Researcher: The starting design is a 78-residue minibinder against an Immunity 53 family protein from Verrucomicrobiales.

Target: MNAPNPPASDSTVDFSDLIAWYQSHCDDSWEHQYGVRLETLDNPGWLLTVDLIHTELEGHPMAPLQEGINPAGKPLAPRWLHCYVSENQFRGACDPTQVARLFREFDRFRRAALAL

Starting binder: GRPLTPEEAREKLGRLFAENGGNAAEALARELEQYRIEDLLTIASVIAKFLRRGLISEDEYRAYSRVLREEARRLAAQ

Structure prediction before any mutation:
């Protein structure tokens, strides 16, 4: 049972890399002001926010990822996704079915930032 | 090999910086040759923590970040 790309449909959401990243920044100071938030939206949907300030990710750009939304970020379709970096935060928003994608897009941002 | 933990990275980098003072870029480049891309991500976050705690200067941080970027690009090209 060794699929090259395990399906994201098995109801588990793997965000272990984010957990490790968050732990690596905990120093009894940073995590008292900054961190990671996952919230529901009344669109409906999900919003993942990751603070980047004072980390190795601060100041790194991300090309905005926009699917099923207008340029202002408003959903135009039942399946939608909007991931971007602004104000020293990664922000990923999506329809109710795509929360796992938000964590993968953050990990993709981390990898891209390292090589830039 | 198993992933490098943040604590292991902190200990290794702390020794490396102490042994080389403010001029550890060459030593870091040699140290990085043994690691995979996932380990470089951990090292990057730990180096940022050293800067945040005032244990390395901004100039050192920029130099070490450049070393990390060069190695990450080399691994990505394989």
């Amino acid at each position: 049972m060794n699929a090259p790309n395990p399906p994201a449909s098995d109801s588990t959401v793997d965000f272990s890399d984010l957990i490790a990243w968050y732990q690596s920044h905990c120093d009894d100071s940073w995590e008292h002001q900054y961190g990671v938030r996952l919230e529901t939206l009344d669109n409906p949907g999900w919003l993942l926010t990751v603070d980047l300030i004072h980390t190795e990710l601060e100041g790194h750009p991300m090309a905005p990822l926009q699917e099923g939304i207008n340029p202002a970020g408003k959903p135009l379709a039942p399946r939608w996704l909007h991931c971007y970096v602004s104000e020293n935060q990664f922000r990923g928003a999506c329809d109710p079915t795509q929360v796992a994608r938000l964590f993968r897009e953050f990990d993709r941002f981390r990898r891209a930032a390292l090589a830039l | 090999g198993r992933p490098l933990t943040p604590e292991e990275a902190r200990e290794k980098l702390g020794r490396l910086f102490a042994e080389n003072g403010g001029n550890a870029a060459e030593a870091l480049a040699r140290e990085l040759e043994q690691y995979r891309i996932e380990d470089l991500l951990t090292i990057a976050s730990v180096i940022a923590k050293f800067l945040r705690r005032g244990l390395i200067s901004e100039d050192e941080y920029r130099a070490y970040s450049r070393v990390l970027r060069e190695e990450a690009r080399r691994l990505a090209a394989q």

How does it sit?

Modeller: All structures and outcomes here are a structural model's predictions, plausible but unverified by measurement. The binder's third helix makes most of the contacts. Its I37 and L41 lie against target L114, and its E38 pairs with target R111. Further along, binder S45, A48, K49 and R52 cover the region around target H25 and the loops carrying D27 and H54 to E56. On the flanks, binder P6 in the first helix touches target S24, while R69, A72 and R73 in the fourth meet the target's C-terminal end, L114 to L116.

Researcher: Each step mutates the best design so far, the parent sequence. What does A to R at position 72 do?

Modeller: Binder A72 rests on target L114. With arginine, the modelled interaction gets far weaker, and no reliable binding pose emerges. A long, charged side chain probably cannot fit where a methyl group meets the target.

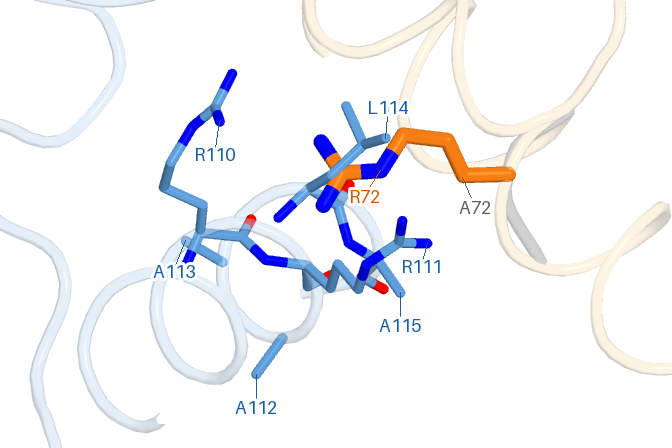
A to R at position 72, overlaid on the parent's pose, with the old side chain gray, the new one orange and target residues, including R111, L114 and A115, blue. Only one of the repeated predictions is pictured each time, with dashes for its possible hydrogen bonds; some don't hold up in repeat predictions, and the text doesn't count them.

Researcher: What about A to M at position 48?

Modeller: Binder A48, in the third helix, touches target T55 and E56. The mutant scores above the parent sequence and replaces it. Methionine meets the same loop residues, perhaps filling the space more fully. Neighbouring contacts shift too: binder P6 reaches target A20, and binder K49 gains a salt bridge to target D27 while moving its backbone hydrogen bonding from target S24 and C26 to H25. Binder R52 loses its bond to that H25 backbone.

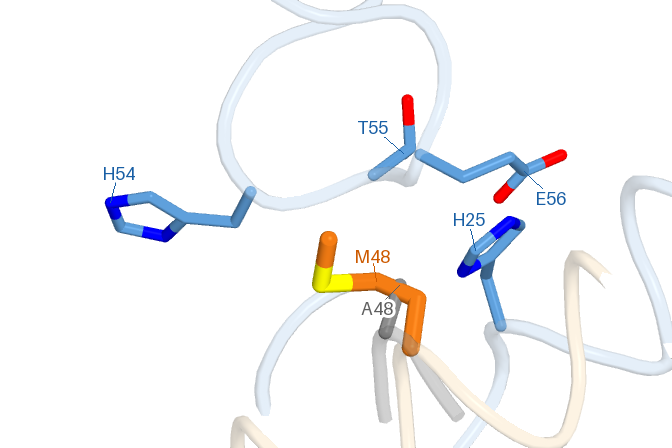
A to M at position 48, beside target H25, H54, T55 and E56.

Researcher: And R to E at position 69?

Modeller: Binder R69 lies along target A115 and L116. The modelled interaction gets weaker. Glutamate only grazes target L114, and binder R73 loses its hydrogen bond to the target A115 backbone. The shorter side chain likely gives up packing, and its negative charge may sit poorly near the target's terminal carboxylate.

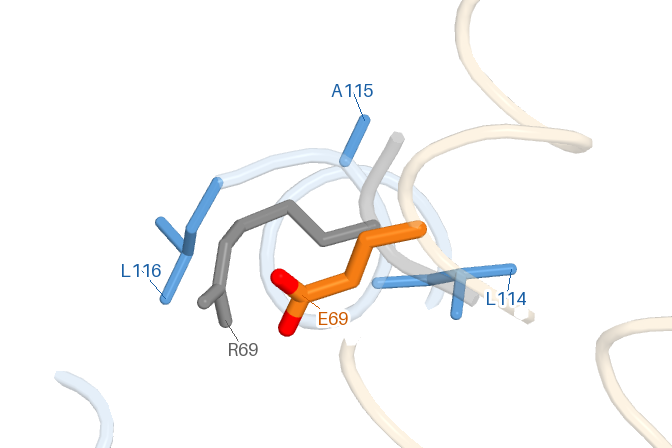
R to E at position 69, with target L114, A115 and L116.

Researcher: How does S to T at position 45 fare?

Modeller: In the current parent, binder S45 touches target H25 and hydrogen-bonds to target E56. The mutation scores about level, so serine stays. Threonine keeps both contacts, presumably because it also offers a hydroxyl on a short side chain. Elsewhere there are gains and losses, with binder M48 reaching target H54 and binder K49 drawing away from target H25.

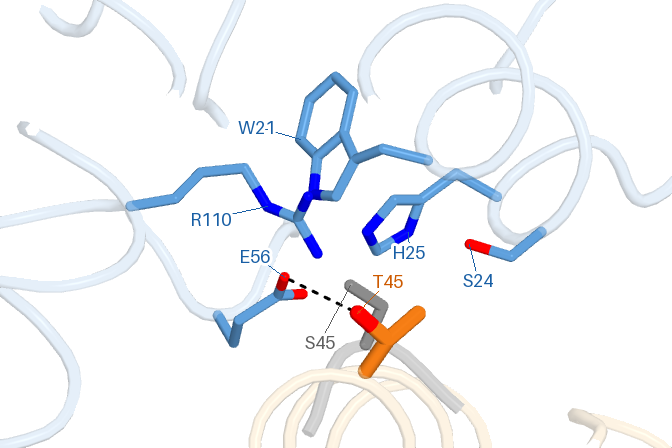
S to T at position 45, among target W21, S24, H25 and E56.

Researcher: What happens with L to W at position 41?

Modeller: Binder L41 nestles among target R110, R111 and L114. Tryptophan scores far below the parent sequence, with no dependable placement of the binder. The target leucine and the arginines' hydrocarbon stems seem to form a nonpolar seat too small for an indole ring.

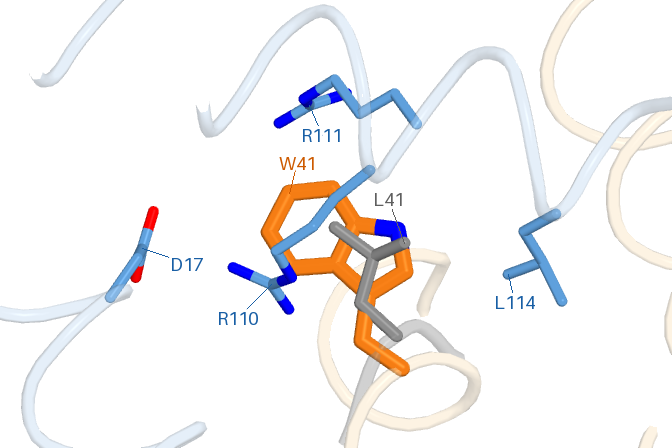
L to W at position 41, with target D17, R110, R111 and L114.

Researcher: In the first helix, what does P to K at position 6 do?

Modeller: Binder P6 sits against target A20 and S24. The modelled interaction becomes much weaker, and the pose is uncertain. Compact proline may suit this close approach to the target helix better than a long, charged lysine, or it may help shape the start of its own helix.

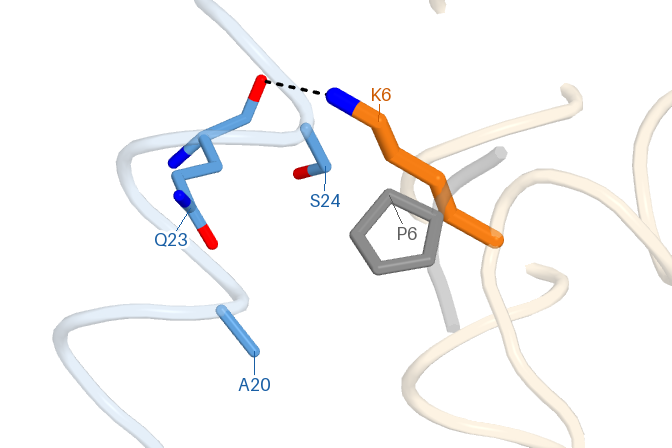
P to K at position 6, near target A20, Q23 and S24.

Researcher: And L to D at position 41?

Modeller: This is again the binder leucine against target R110, R111 and L114. Aspartate falls far below the parent and yields no trustworthy pose. Nearby arginines might seem to invite an acid, but together with the tryptophan result, this suggests the site needs nonpolar packing of the right size.

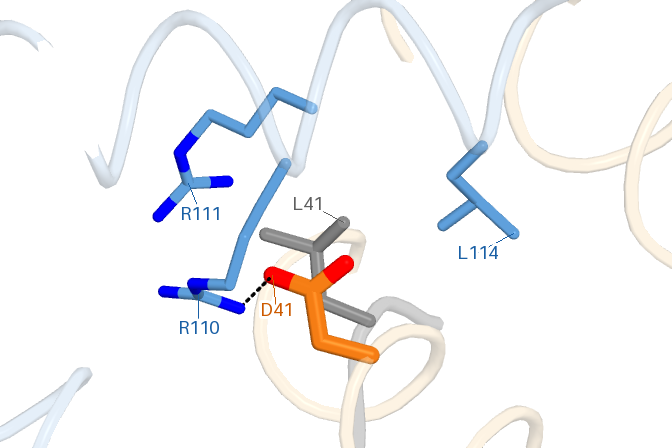
L to D at position 41, facing target R110, R111 and L114.

Researcher: What comes of R to K at position 69?

Modeller: Binder R69 contacts target A115 and L116. With lysine the modelled interaction is essentially unchanged, and the parent is kept. Lysine touches target L116 and hydrogen-bonds to its backbone, while binder R52 adds a bond to target H54. Given the glutamate result, a long, positive side chain appears to suit this spot.

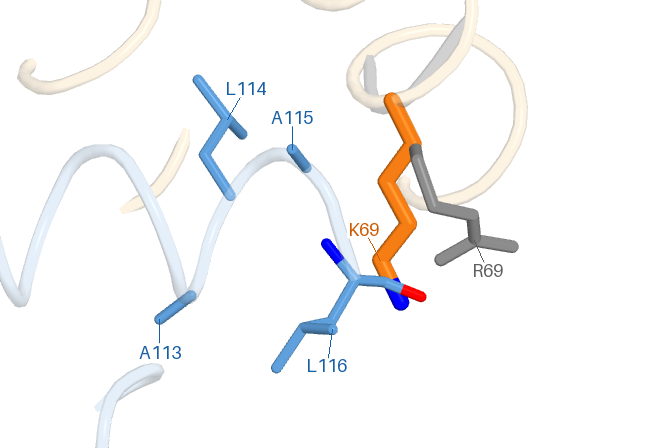
R to K at position 69, alongside target A113 to L116.

Researcher: How about K to V at position 49?

Modeller: Binder K49 touches target H25, bonds to its backbone and forms a salt bridge with target D27. Valine makes the modelled interaction stronger, and this becomes the parent sequence. It keeps only the packing against target H25, but binder M48 now touches that histidine too, and binder R52 gains hydrogen bonds to it. A compact nonpolar residue may let its neighbours settle around the histidine, outweighing the lost salt bridge.

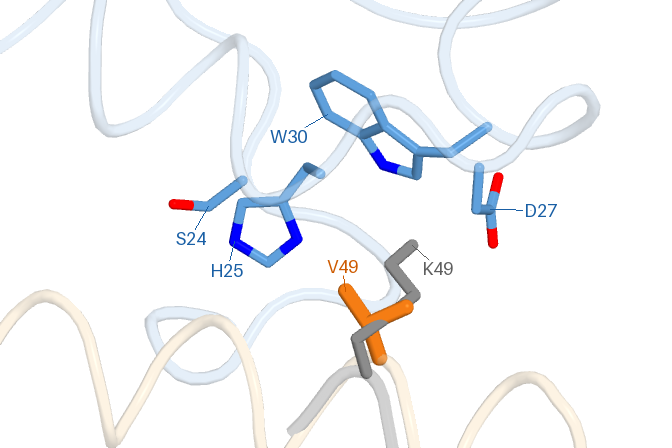
K to V at position 49, with target S24, H25, D27 and W30.

Researcher: What does E to K at position 38 do?

Modeller: Binder E38, early in the third helix, forms a salt bridge with target R111. The charge reversal scores above the parent and is carried forward. Lysine lies against target D17 and makes a salt bridge there instead. Both charges find a partner, so the advantage may lie in better geometry or the added packing.

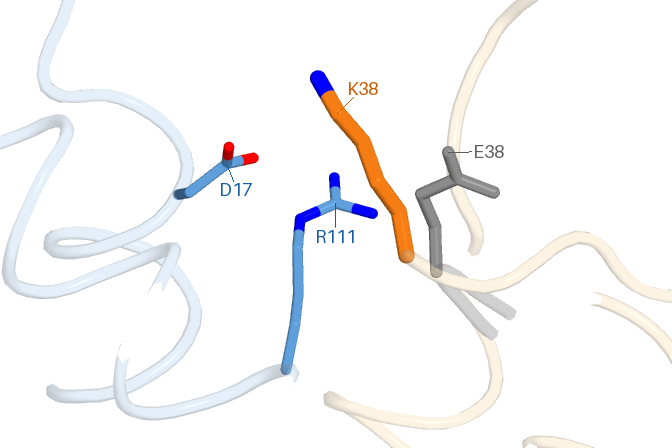
E to K at position 38, with target D17 and R111.

Researcher: And L to W at position 40?

Modeller: Binder L40 only brushes target L114. This step scores below the parent sequence. Tryptophan makes no more of that contact, though binder A72 now touches target A115. The interface contacts don't explain the drop.

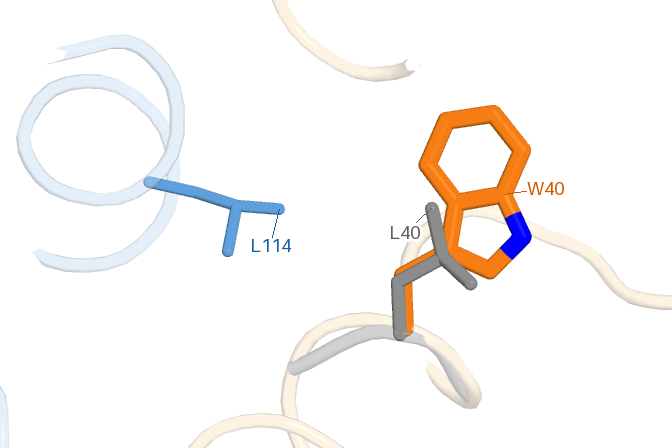
L to W at position 40, near target L114.

Researcher: What about R to K at position 73?

Modeller: Binder R73 rests on target A115 and hydrogen-bonds to the backbone of target A115 and L116. The modelled interaction holds about steady, and arginine is retained. Lysine loses those bonds and scarcely reaches A115, while binder M48 picks up target H54. The bonds may contribute little at this edge.

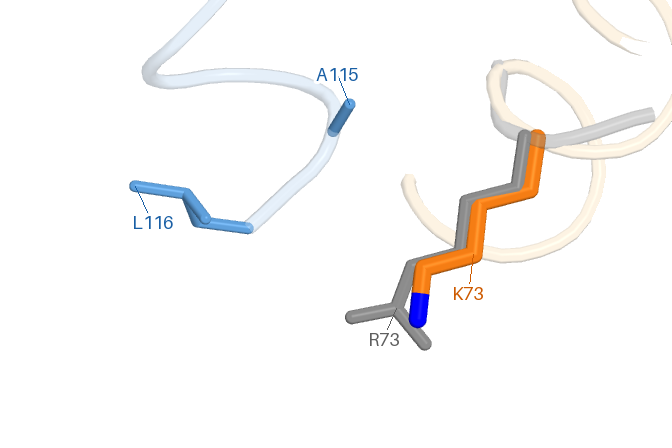
R to K at position 73, beside target A115 and L116.

Researcher: How does T to L at position 42 turn out?

Modeller: Binder T42 has only glancing contact with target S24 and R110. Leucine scores on a par with the parent and is not adopted. It reaches target A20, but binder M48 loses target H25, and binder S45 switches its hydrogen bond from target E56 to S24. The gains and losses plausibly cancel.

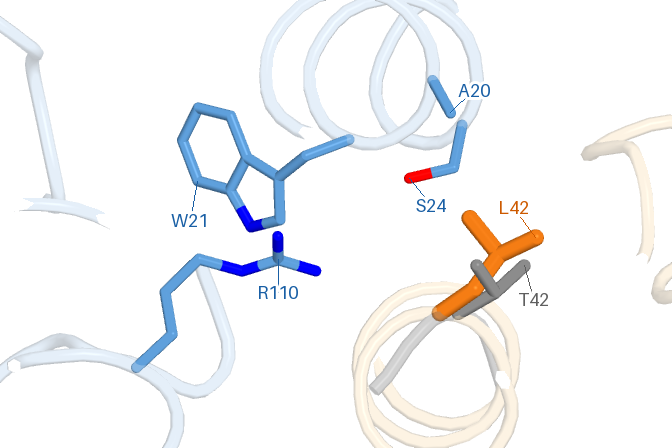
T to L at position 42, among target A20, W21, S24 and R110.

Researcher: And R to L at position 73?

Modeller: This replaces the binder arginine bonded to the backbone of target A115 and L116. There is no appreciable change in the modelled interaction, so the parent stands. Leucine just skims target A115, with nothing gained elsewhere, which suggests that neither the charge nor the hydrogen bonds are needed here.

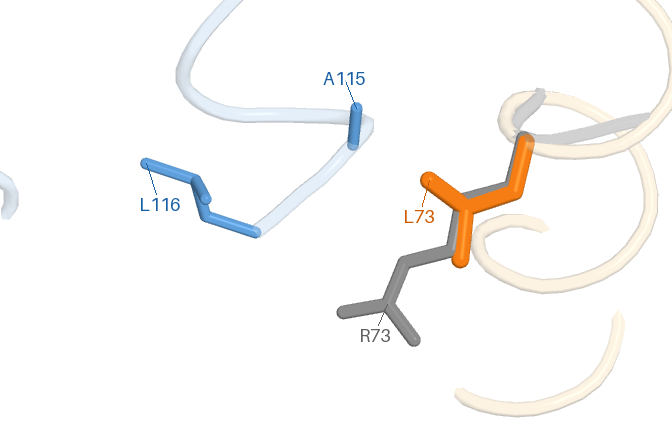
R to L at position 73, with target A115 and L116.

Researcher: What follows from S to K at position 45?

Modeller: Binder S45 sits against target H25 and bonds to target E56. Lysine scores far below the parent, leaving no convincing pose. Although the glutamate offers an opposite charge, this central position probably has room for serine or threonine but not a long side chain.

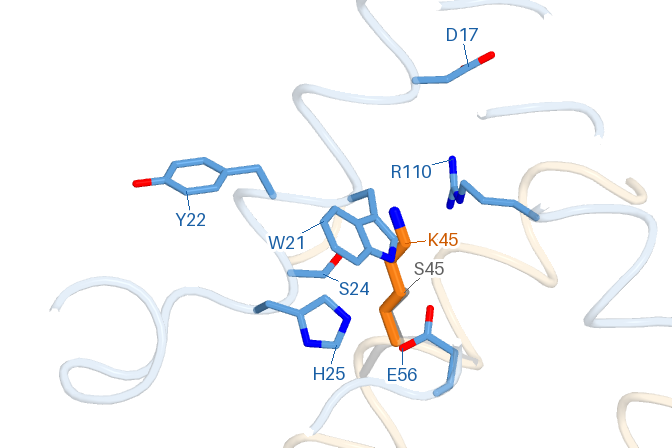
S to K at position 45, overlaid on the parent's pose, with target W21, S24, H25, E56 and R110.

Researcher: What about A to Q at position 72?

Modeller: Binder A72 still rests on target L114. The modelled interaction gets much weaker. Yet glutamine touches target L114 and A115 and hydrogen-bonds to the backbone of target R111 and A115, so the contacts alone don't account for it. As with arginine, extra bulk may disturb the close approach of the fourth helix.

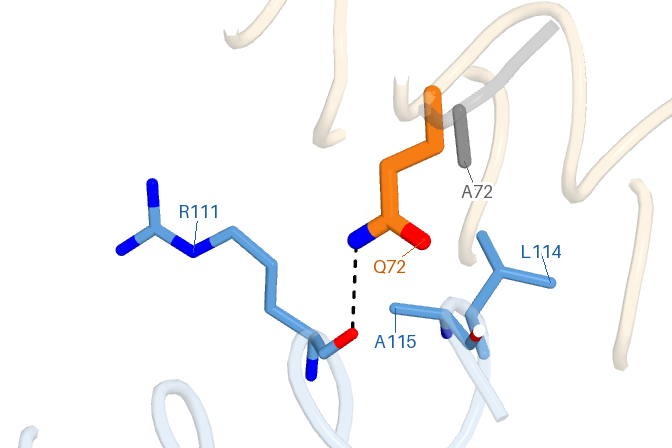
A to Q at position 72, against target R111, L114 and A115.

Researcher: And R to Y at position 52?

Modeller: Binder R52 hydrogen-bonds to target H25 and the H54 backbone, forms a salt bridge with target D27 and leans on target W30. Tyrosine scores far below the parent sequence, and the binder cannot be placed with confidence. A neutral ring likely cannot replace arginine's combination of charge, reach and hydrogen-bond donors.

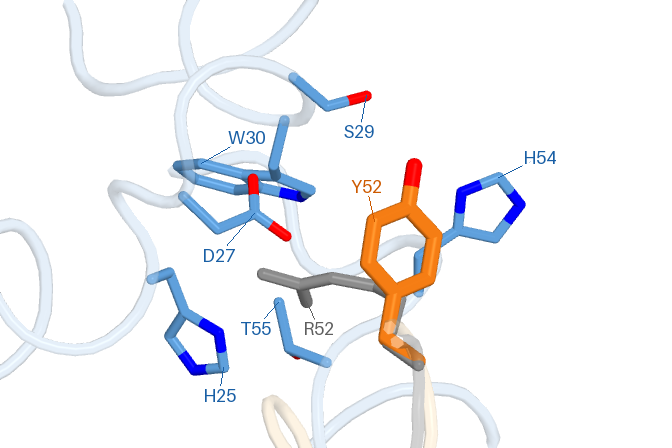
R to Y at position 52, overlaid on the parent's pose, with target H25, D27, W30 and H54.

Researcher: Which design comes out best overall?

Modeller: The one combining A to M at position 48, K to V at position 49 and E to K at position 38. It scores far above the starting design, and its predicted interface is confident.

Final binder: GRPLTPEEAREKLGRLFAENGGNAAEALARELEQYRIKDLLTIASVIMVFLRRGLISEDEYRAYSRVLREEARRLAAQ

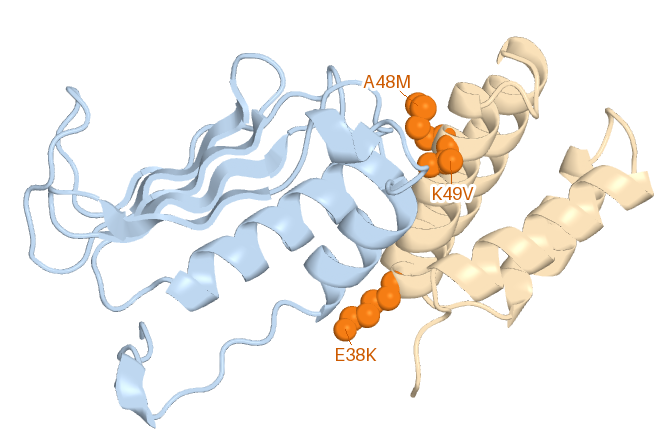
The whole final complex, with the target pale blue, the binder pale orange and the side chains that differ from the start as orange spheres.

Researcher: So what does this target want from a binder?

Modeller: The predictions favor a helix held at two main sites: a medium-sized nonpolar residue, leucine, at binder position 41 against target R110, R111 and L114, and arginine at binder position 52 among target H25, D27, W30 and H54. Between them, they favor a small hydroxyl side chain at 45, methionine at 48 and valine at 49, all gathered around target H25. Lysine at binder position 38 supplies a partner for target D17.

On the binder's flanks, they favor proline at 6, alanine at 72 and arginine or lysine at 69, while 42 and 73 tolerate the changes tried. They argue against long side chains at 45 and 72, even ones that add hydrogen bonds, and against acids at 41 and 69, tryptophan at 40 and 41, lysine at 6 and tyrosine at 52.